This site on Cathepsin B from Hexamita inflata posed a problem of mixed chemistry: aromatic and aliphatic side chains lay among acidic ones, so a binder had to cover greasy surface while accommodating charges that prefer water.

Target sequence: MKEYNEISYQDMPVNEMQQALVKGPITAVFNVYEDFMFYTGGIYEHVYGQLLDYHRAEVVGYDEEAGVEYWKIKLSFGPDFGEKGFVKIAKGQNECQIESYAISYDV

Starting design, a helical minibinder of 92 residues: PPLTEKEKKKLVLKYAMQLLEVFREDLKKDGVTDKEIDVIVYMLKVPAKDLMEFYVNKGEVVTEEKMKELYEVFKKSGLEKKYVEKARKALQ

This is the structural model for those sequences.
Amino acid sequence: MKEYNEISYQDMPVNEMQQALVKGPITAVFNVYEDFMFYTGGIYEHVYGQLLDYHRAEVVGYDEEAGVEYWKIKLSFGPDFGEKGFVKIAKGQNECQIESYAISYDV
Amino acid sequence: PPLTEKEKKKLVLKYAMQLLEVFREDLKKDGVTDKEIDVIVYMLKVPAKDLMEFYVNKGEVVTEEKMKELYEVFKKSGLEKKYVEKARKALQ
Repeated sequence: MKEYNEISYQDMPVNEMQQALVKGPITAVFNVYEDFMFYTGGIYEHVYGQLLDYHRAEVVGYDEEAGVEYWKIKLSFGPDFGEKGFVKIAKGQNECQIESYAISYDV
Repeated sequence: PPLTEKEKKKLVLKYAMQLLEVFREDLKKDGVTDKEIDVIVYMLKVPAKDLMEFYVNKGEVVTEEKMKELYEVFKKSGLEKKYVEKARKALQ
């Protein structure tokens, strides 16, 4: 019996994150780089620029676009950031360490 | 002495406007049209402000040299091309 509100993963396989998403959105912490701040759509991969901070993100799903897999992320940057407040970050390569610090809540 | 929240907001806006001027100049040097630049700069208002908040909240001074480096980030990350494409679609 689980009495805790939090399940966290570190260095977990991508498929465990996908399985956790069946129950609902999960929280991840990722590296925010300078180029991320200019994100305007498409699948983000860090290319150039310095680390700004670590940021909490709500992972709401995953999908594929033109053969590239991605996580769909909701951020607290407002509805004008990214694609209506959502960002797509490349999946499967630990992009910005997004696959290293995932947290799911078992409610 | 640490800046007040009002002073931080003013500095963020000052830095954001300076960054947008650097970007306007450098976009022009890269052959982007004035109409496209106007659209791009409009789209960059919020990103520029949010980025400067990160630096100001850390107590960092943002120099003109850093702002030119941020244009190189924008360009080398492929974002100049993406913004130009979006501006062209918006002008159609």

All structures and binding changes here were computed, not measured, and reflect how a prediction model rated each variant's interface. Each design was made from the best so far, the incumbent, and compared with it.

## Design 1: D50I

D50, on binder helix 2, only grazed target M37. With isoleucine there, the design scored above the start and became the incumbent. I50 nestled against target M37, F77 and F81, and binder F54 also reached target F77. This hydrophobic patch probably suited a branched hydrocarbon better than a carboxylate.

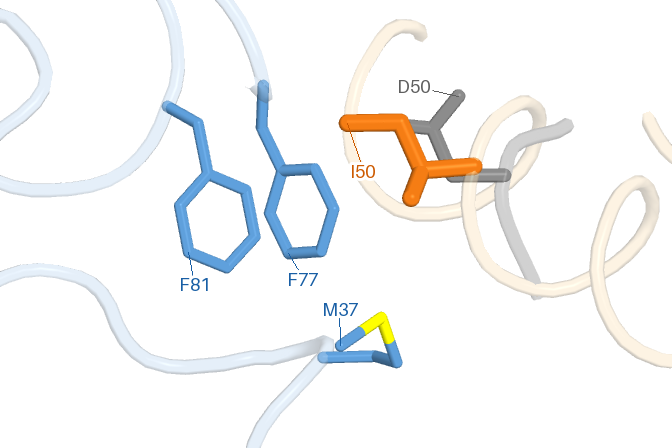
D50I, with the old side chain gray, the new one orange, and target M37, F77 and F81 blue. Dashes in these pictures mark polar contacts in a single prediction; the text follows the consensus of the predictions, so the two can differ.

## Design 2: L13I+L79N

L13 on helix 1 had no lasting target contact, while L79 on helix 4 leaned on target D35 and F38. The pair was expected to give a stronger binder and was carried forward with D50I. I13 stayed off the interface, N79 touched only target F38, and binder S77 lost its hydrogen bonds to the target. These contacts did not explain the gain, and neither swap was tested alone.

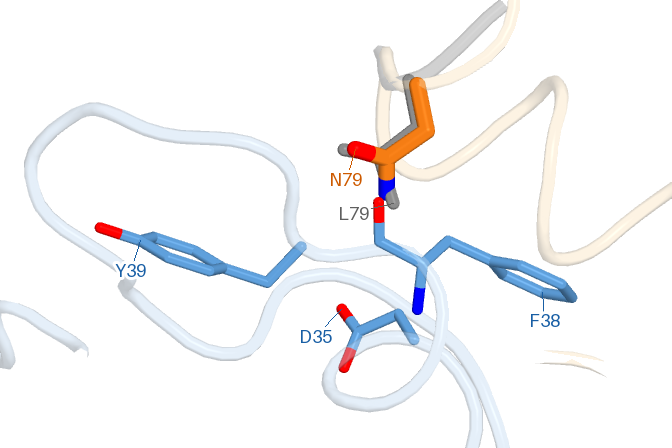
L79N beside target D35, F38 and Y39.

## Design 3: F54D+Y55F

On helix 2, F54 covered target M37, L52, D53 and F77, while Y55 touched target L52 and hydrogen-bonded to E34. This design scored far below the incumbent. No reliable pose emerged; putting a charge against hydrophobic surface and removing the tyrosine hydroxyl could both have hurt.

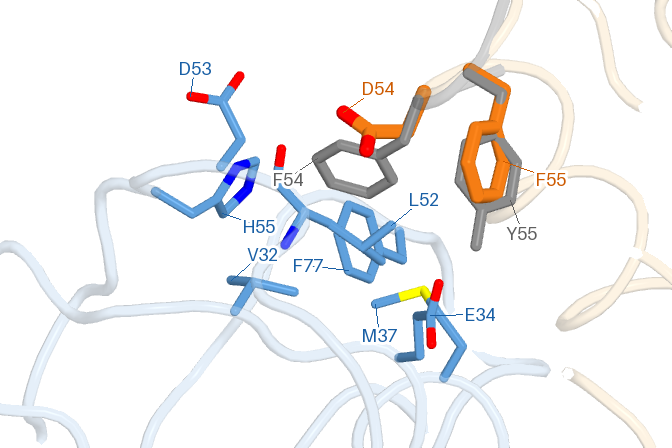
F54D+Y55F laid onto the earlier pose, near target E34, M37, L52, D53 and F77.

## Design 4: K66E

K66 on helix 3 formed a salt bridge with target E34 and a hydrogen bond with Q50. A much weaker binder was expected after the swap. E66 held no steady contact, plausibly because the target's glutamate repelled it.

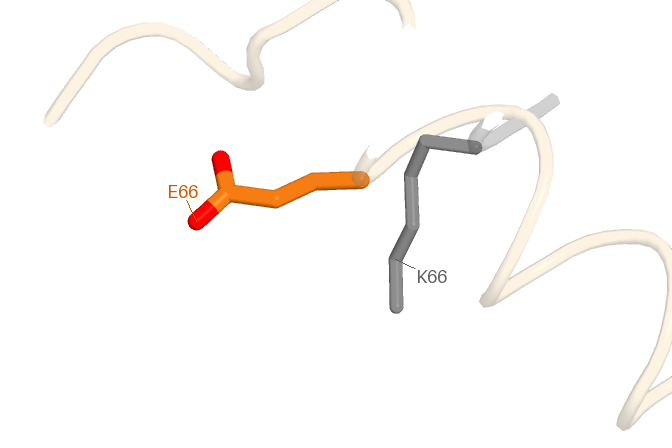
K66E, with the old binder laid onto the new pose and no target residue close enough to draw.

## Design 5: V73M+Y83V

V73 on helix 3 sat against target E34, D35, Y48 and G49. Y83 on helix 4 touched target F38 and T40 and hydrogen-bonded to the F38 backbone. Together the swaps scored far below the incumbent. M73 kept valine's partners, but V83 reached only target T40, and other contacts shifted. Losing the tyrosine's reach was a likely cause, though not an isolated one.

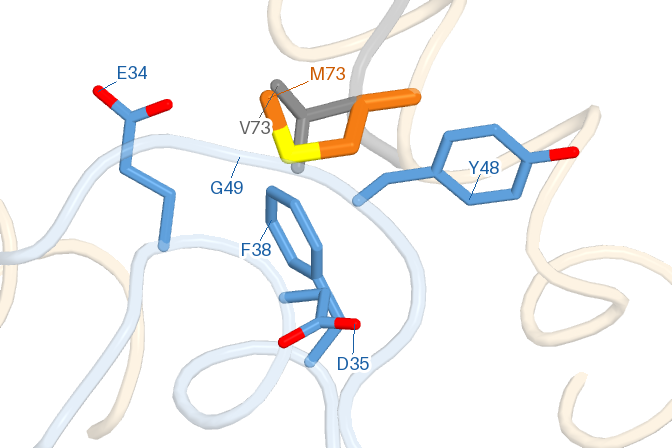
V73M among target E34, D35, F38, Y48 and G49.

## Design 6: L51V+N79H

L51 on helix 2 contacted target M37, F38 and L52; binder N79 also met F38. The result scored below the incumbent. V51 retained only target M37, whereas H79 gained hydrogen bonds to the target backbone at D35 and F38, and binder S77 recovered its own. Lost hydrophobic packing may have outweighed these additions.

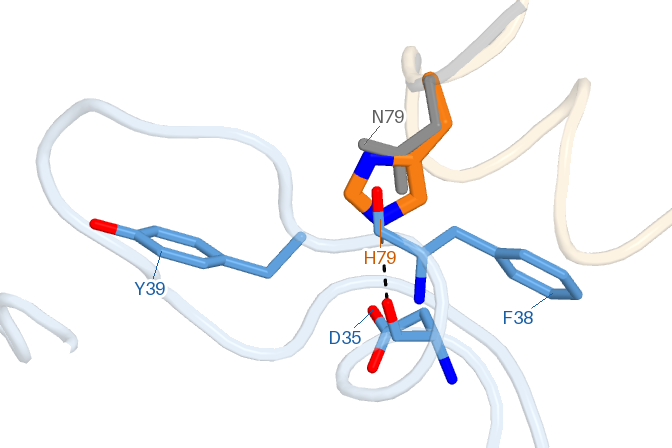
N79H near target D35, F38 and Y39.

## Design 7: I50F+L51F

Between them, I50 and L51 covered target M37, F38, L52, F77 and F81. The double phenylalanine was expected to be a weaker binder. Both rings kept those partners and F51 added target E34, but binder K66 lost its bond to target Q50. Perhaps the extra bulk disturbed the fit.

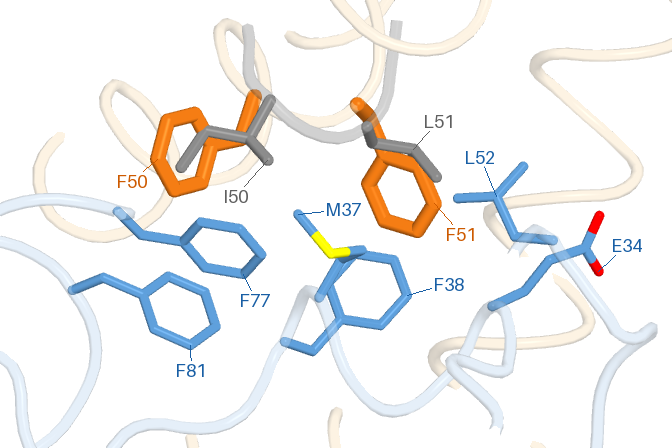
I50F+L51F against target E34, M37, F38, L52, F77 and F81.

## Design 8: F23S+Y83L

F23 on helix 1 and Y83 both rested on target F38, the tyrosine also bonding to its backbone. This pair scored below the incumbent. S23 made no steady contact, L83 touched only target T40, and binder L51 also let go of F38. Uncovering that target ring probably contributed.

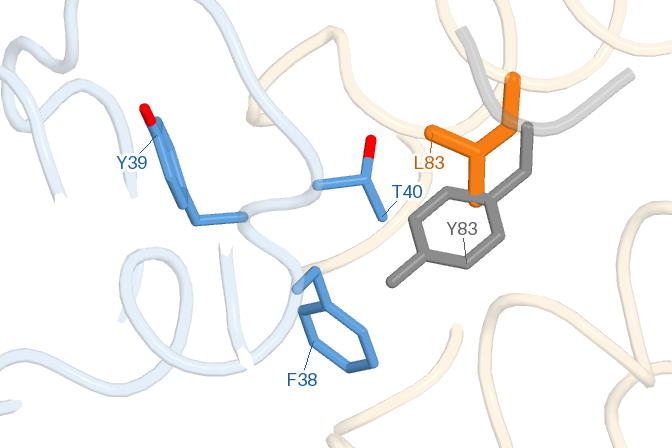
Y83L beside target F38, Y39 and T40.

## Design 9: I50M+K58E

I50 lay on target M37, F77 and F81, and K58, further along helix 2, hydrogen-bonded to the backbone of target L52. The prediction was for a much weaker binder. M50 kept the patch, but E58 lost contact and binder F54 slipped off target F77. Glutamate cannot donate lysine's hydrogen bond, which made it a suspect without clearing methionine.

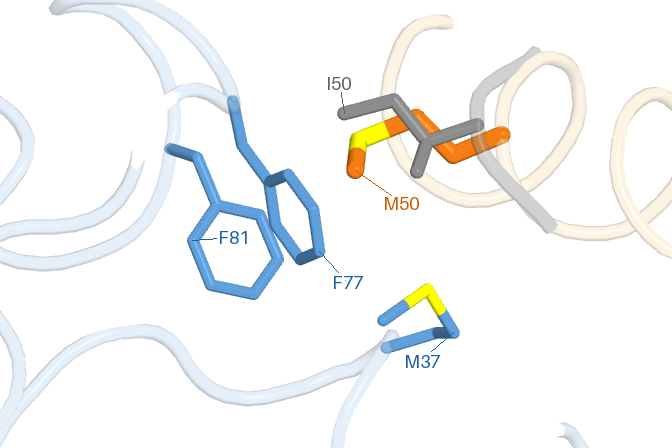
I50M against target M37, F77 and F81.

## Design 10: F74K

F74 on helix 3 pressed against target F38. Lysine there scored far below the incumbent. The binder could not be placed with confidence, presumably because a charge was ill suited to that aromatic contact.

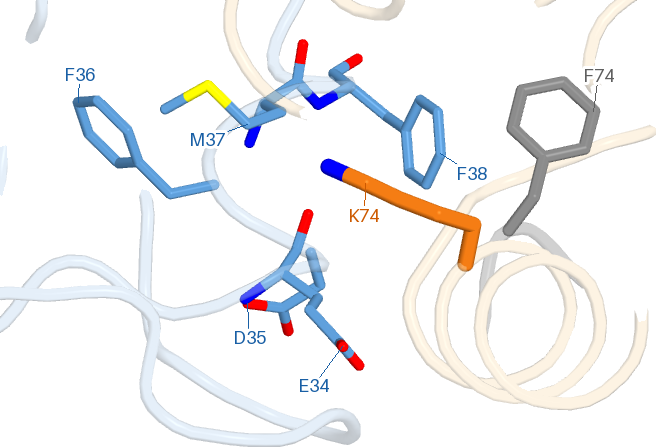
F74K laid onto the earlier pose, with target E34 through F38.

## Design 11: K66Y+N79H

K66 engaged target E34 and Q50, and N79 touched target F38. This design was expected to be a much weaker binder. Y66 hydrogen-bonded to both of lysine's partners and H79 added target D35 and Y48, while binder I50 lost target F81. Neutral hydrogen bonds may have been no substitute for the salt bridge, though histidine could have shared the blame.

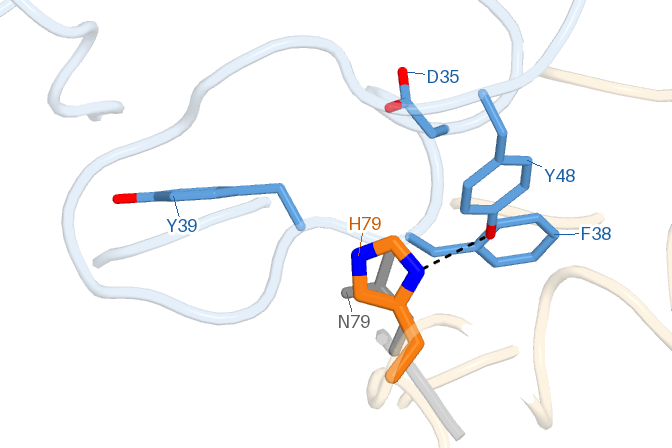
N79H among target D35, F38, Y39 and Y48.

## Design 12: I50D

This swap restored aspartate where I50 met target M37, F77 and F81. It scored far below the incumbent. D50 merely brushed target M37 and binder L51 lost target F38, reinforcing the inference that this patch preferred a nonpolar partner.

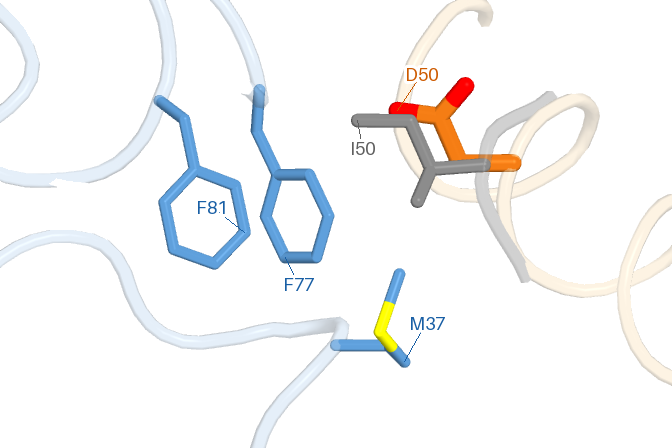
I50D near target M37, F77 and F81.

## Design 13: I50N+Y55L

I50 occupied that same patch, while Y55 bonded to target E34 and rested on L52. A weaker binder was expected. N50 reached only target M37, and L55 kept target L52 but lost the hydrogen bond. Either loss could have accounted for the drop.

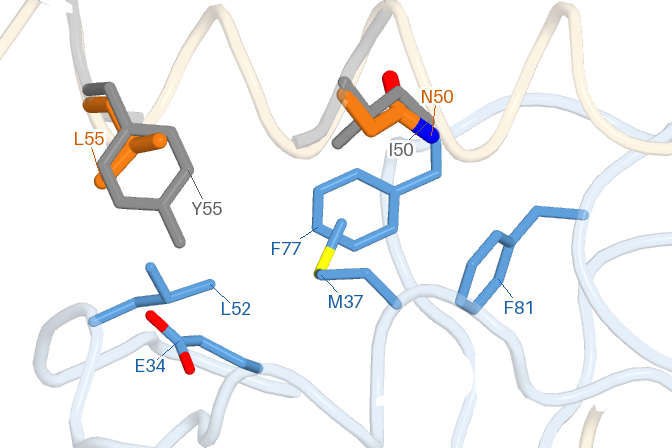
I50N+Y55L with target E34, M37, L52, F77 and F81.

## Design 14: E72R

E72 on helix 3 scarcely reached target Y48. The swap scored about level with the incumbent and was not kept. R72 was just as peripheral, which likely made its charge unimportant.

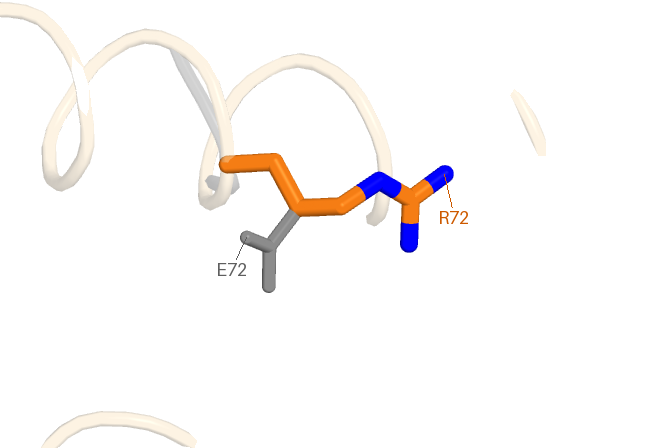
E72R, with no target residue near enough to draw.

## Design 15: M17K

M17 on helix 1 had no persistent target partner. Predicted binding was essentially unchanged, and the incumbent stayed. K17 found no partner either, consistent with a position outside the interface.

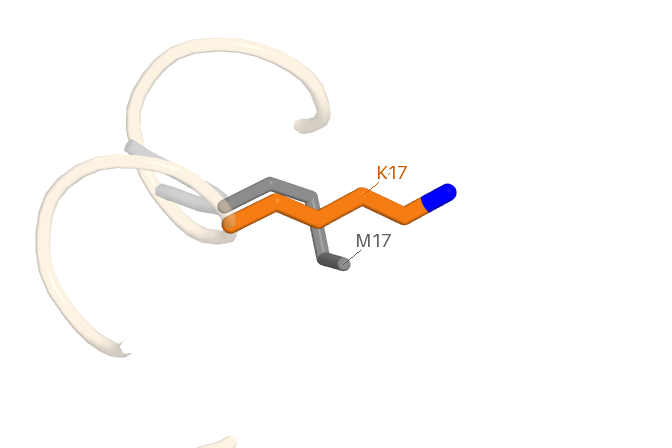
M17K, with no target residue within drawing range.

## Design 16: F74N

Here asparagine replaced the F74 ring that met target F38. The design scored far below the incumbent. N74 still touched F38, but binder Y83 lost its hold on that residue and binder K86 came off target T40. Since lysine had also fared badly, the ring may have supported the surrounding packing.

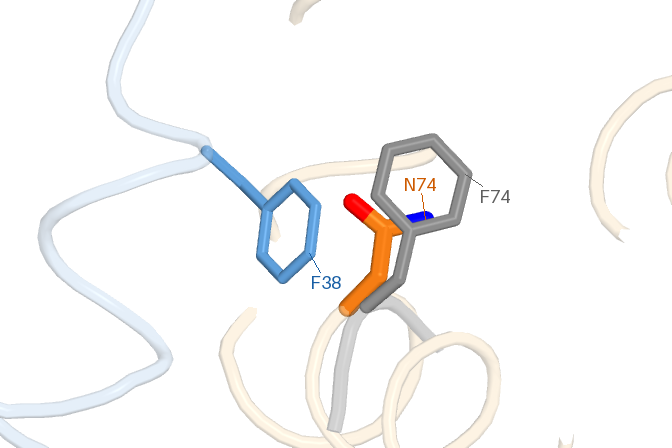
F74N beside target F38.

## Design 17: K76L

K76 on helix 3 lay against target Y48. Leucine was expected to make a much weaker binder. L76 kept that contact, yet binder L44, I50 and F54 lost target F38, F81 and F77, respectively. The local contact offered no explanation; the binder may have shifted as a whole.

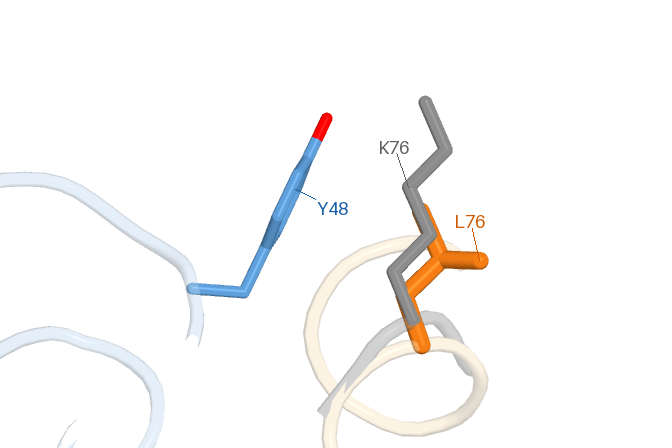
K76L beside target Y48.

## Design 18: I50D+N79I

I50 spanned target M37, F77 and F81, and N79 met target F38. The combination scored far below the incumbent. I79 added target D35, but D50 hardly reached the patch and binder Y83 lost its packing against target F38. Given design 12, aspartate alone was probably enough to explain the fall.

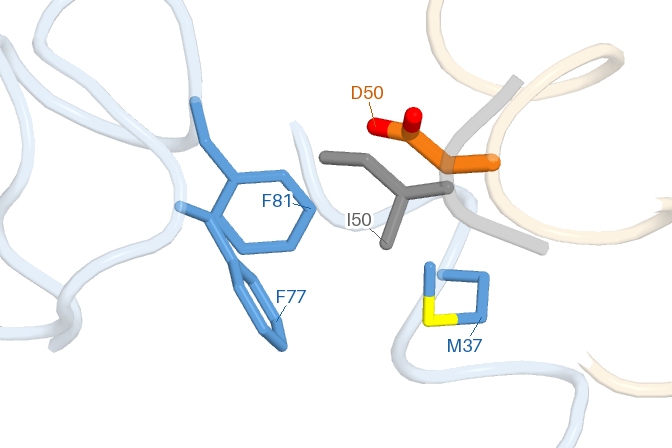
I50D with target M37, F77 and F81.

## What this target wanted

The best was design 2, carrying L13I+D50I+L79N, which scored far above the start and had a confidently predicted interface.

Final sequence: PPLTEKEKKKLVIKYAMQLLEVFREDLKKDGVTDKEIDVIVYMLKVPAKILMEFYVNKGEVVTEEKMKELYEVFKKSGNEKKYVEKARKALQ

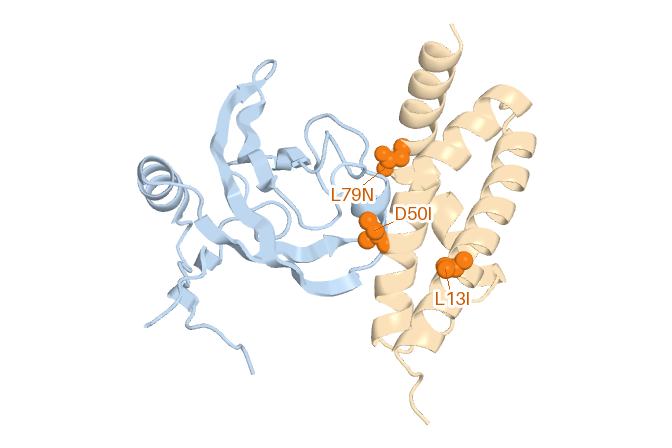
The final complex, with the target pale blue, the binder pale orange and side chains changed from the start as orange spheres.

The predictions favored hydrophobic cover for target M37, F38, L52, F77 and F81. Single swaps supported isoleucine at binder position 50 and phenylalanine at 74; paired swaps suggested keeping binder F23, L51 and F54.

Around that core, they favored lysine at binder position 66, facing target E34, and at 76, against target Y48. Less directly, they supported the hydrogen-bond donors Y55, K58 and Y83 on the binder, serving target E34 and the backbones of target L52 and F38. Binder N79 was favored only as tested alongside I13, while positions 17 and 72 each tolerated a positive charge.

The predictions argued against polar or charged replacements at binder positions 50 and 74, an acid facing target E34, and, more tentatively, extra bulk at 50 and 51 or trading core packing for added hydrogen bonds.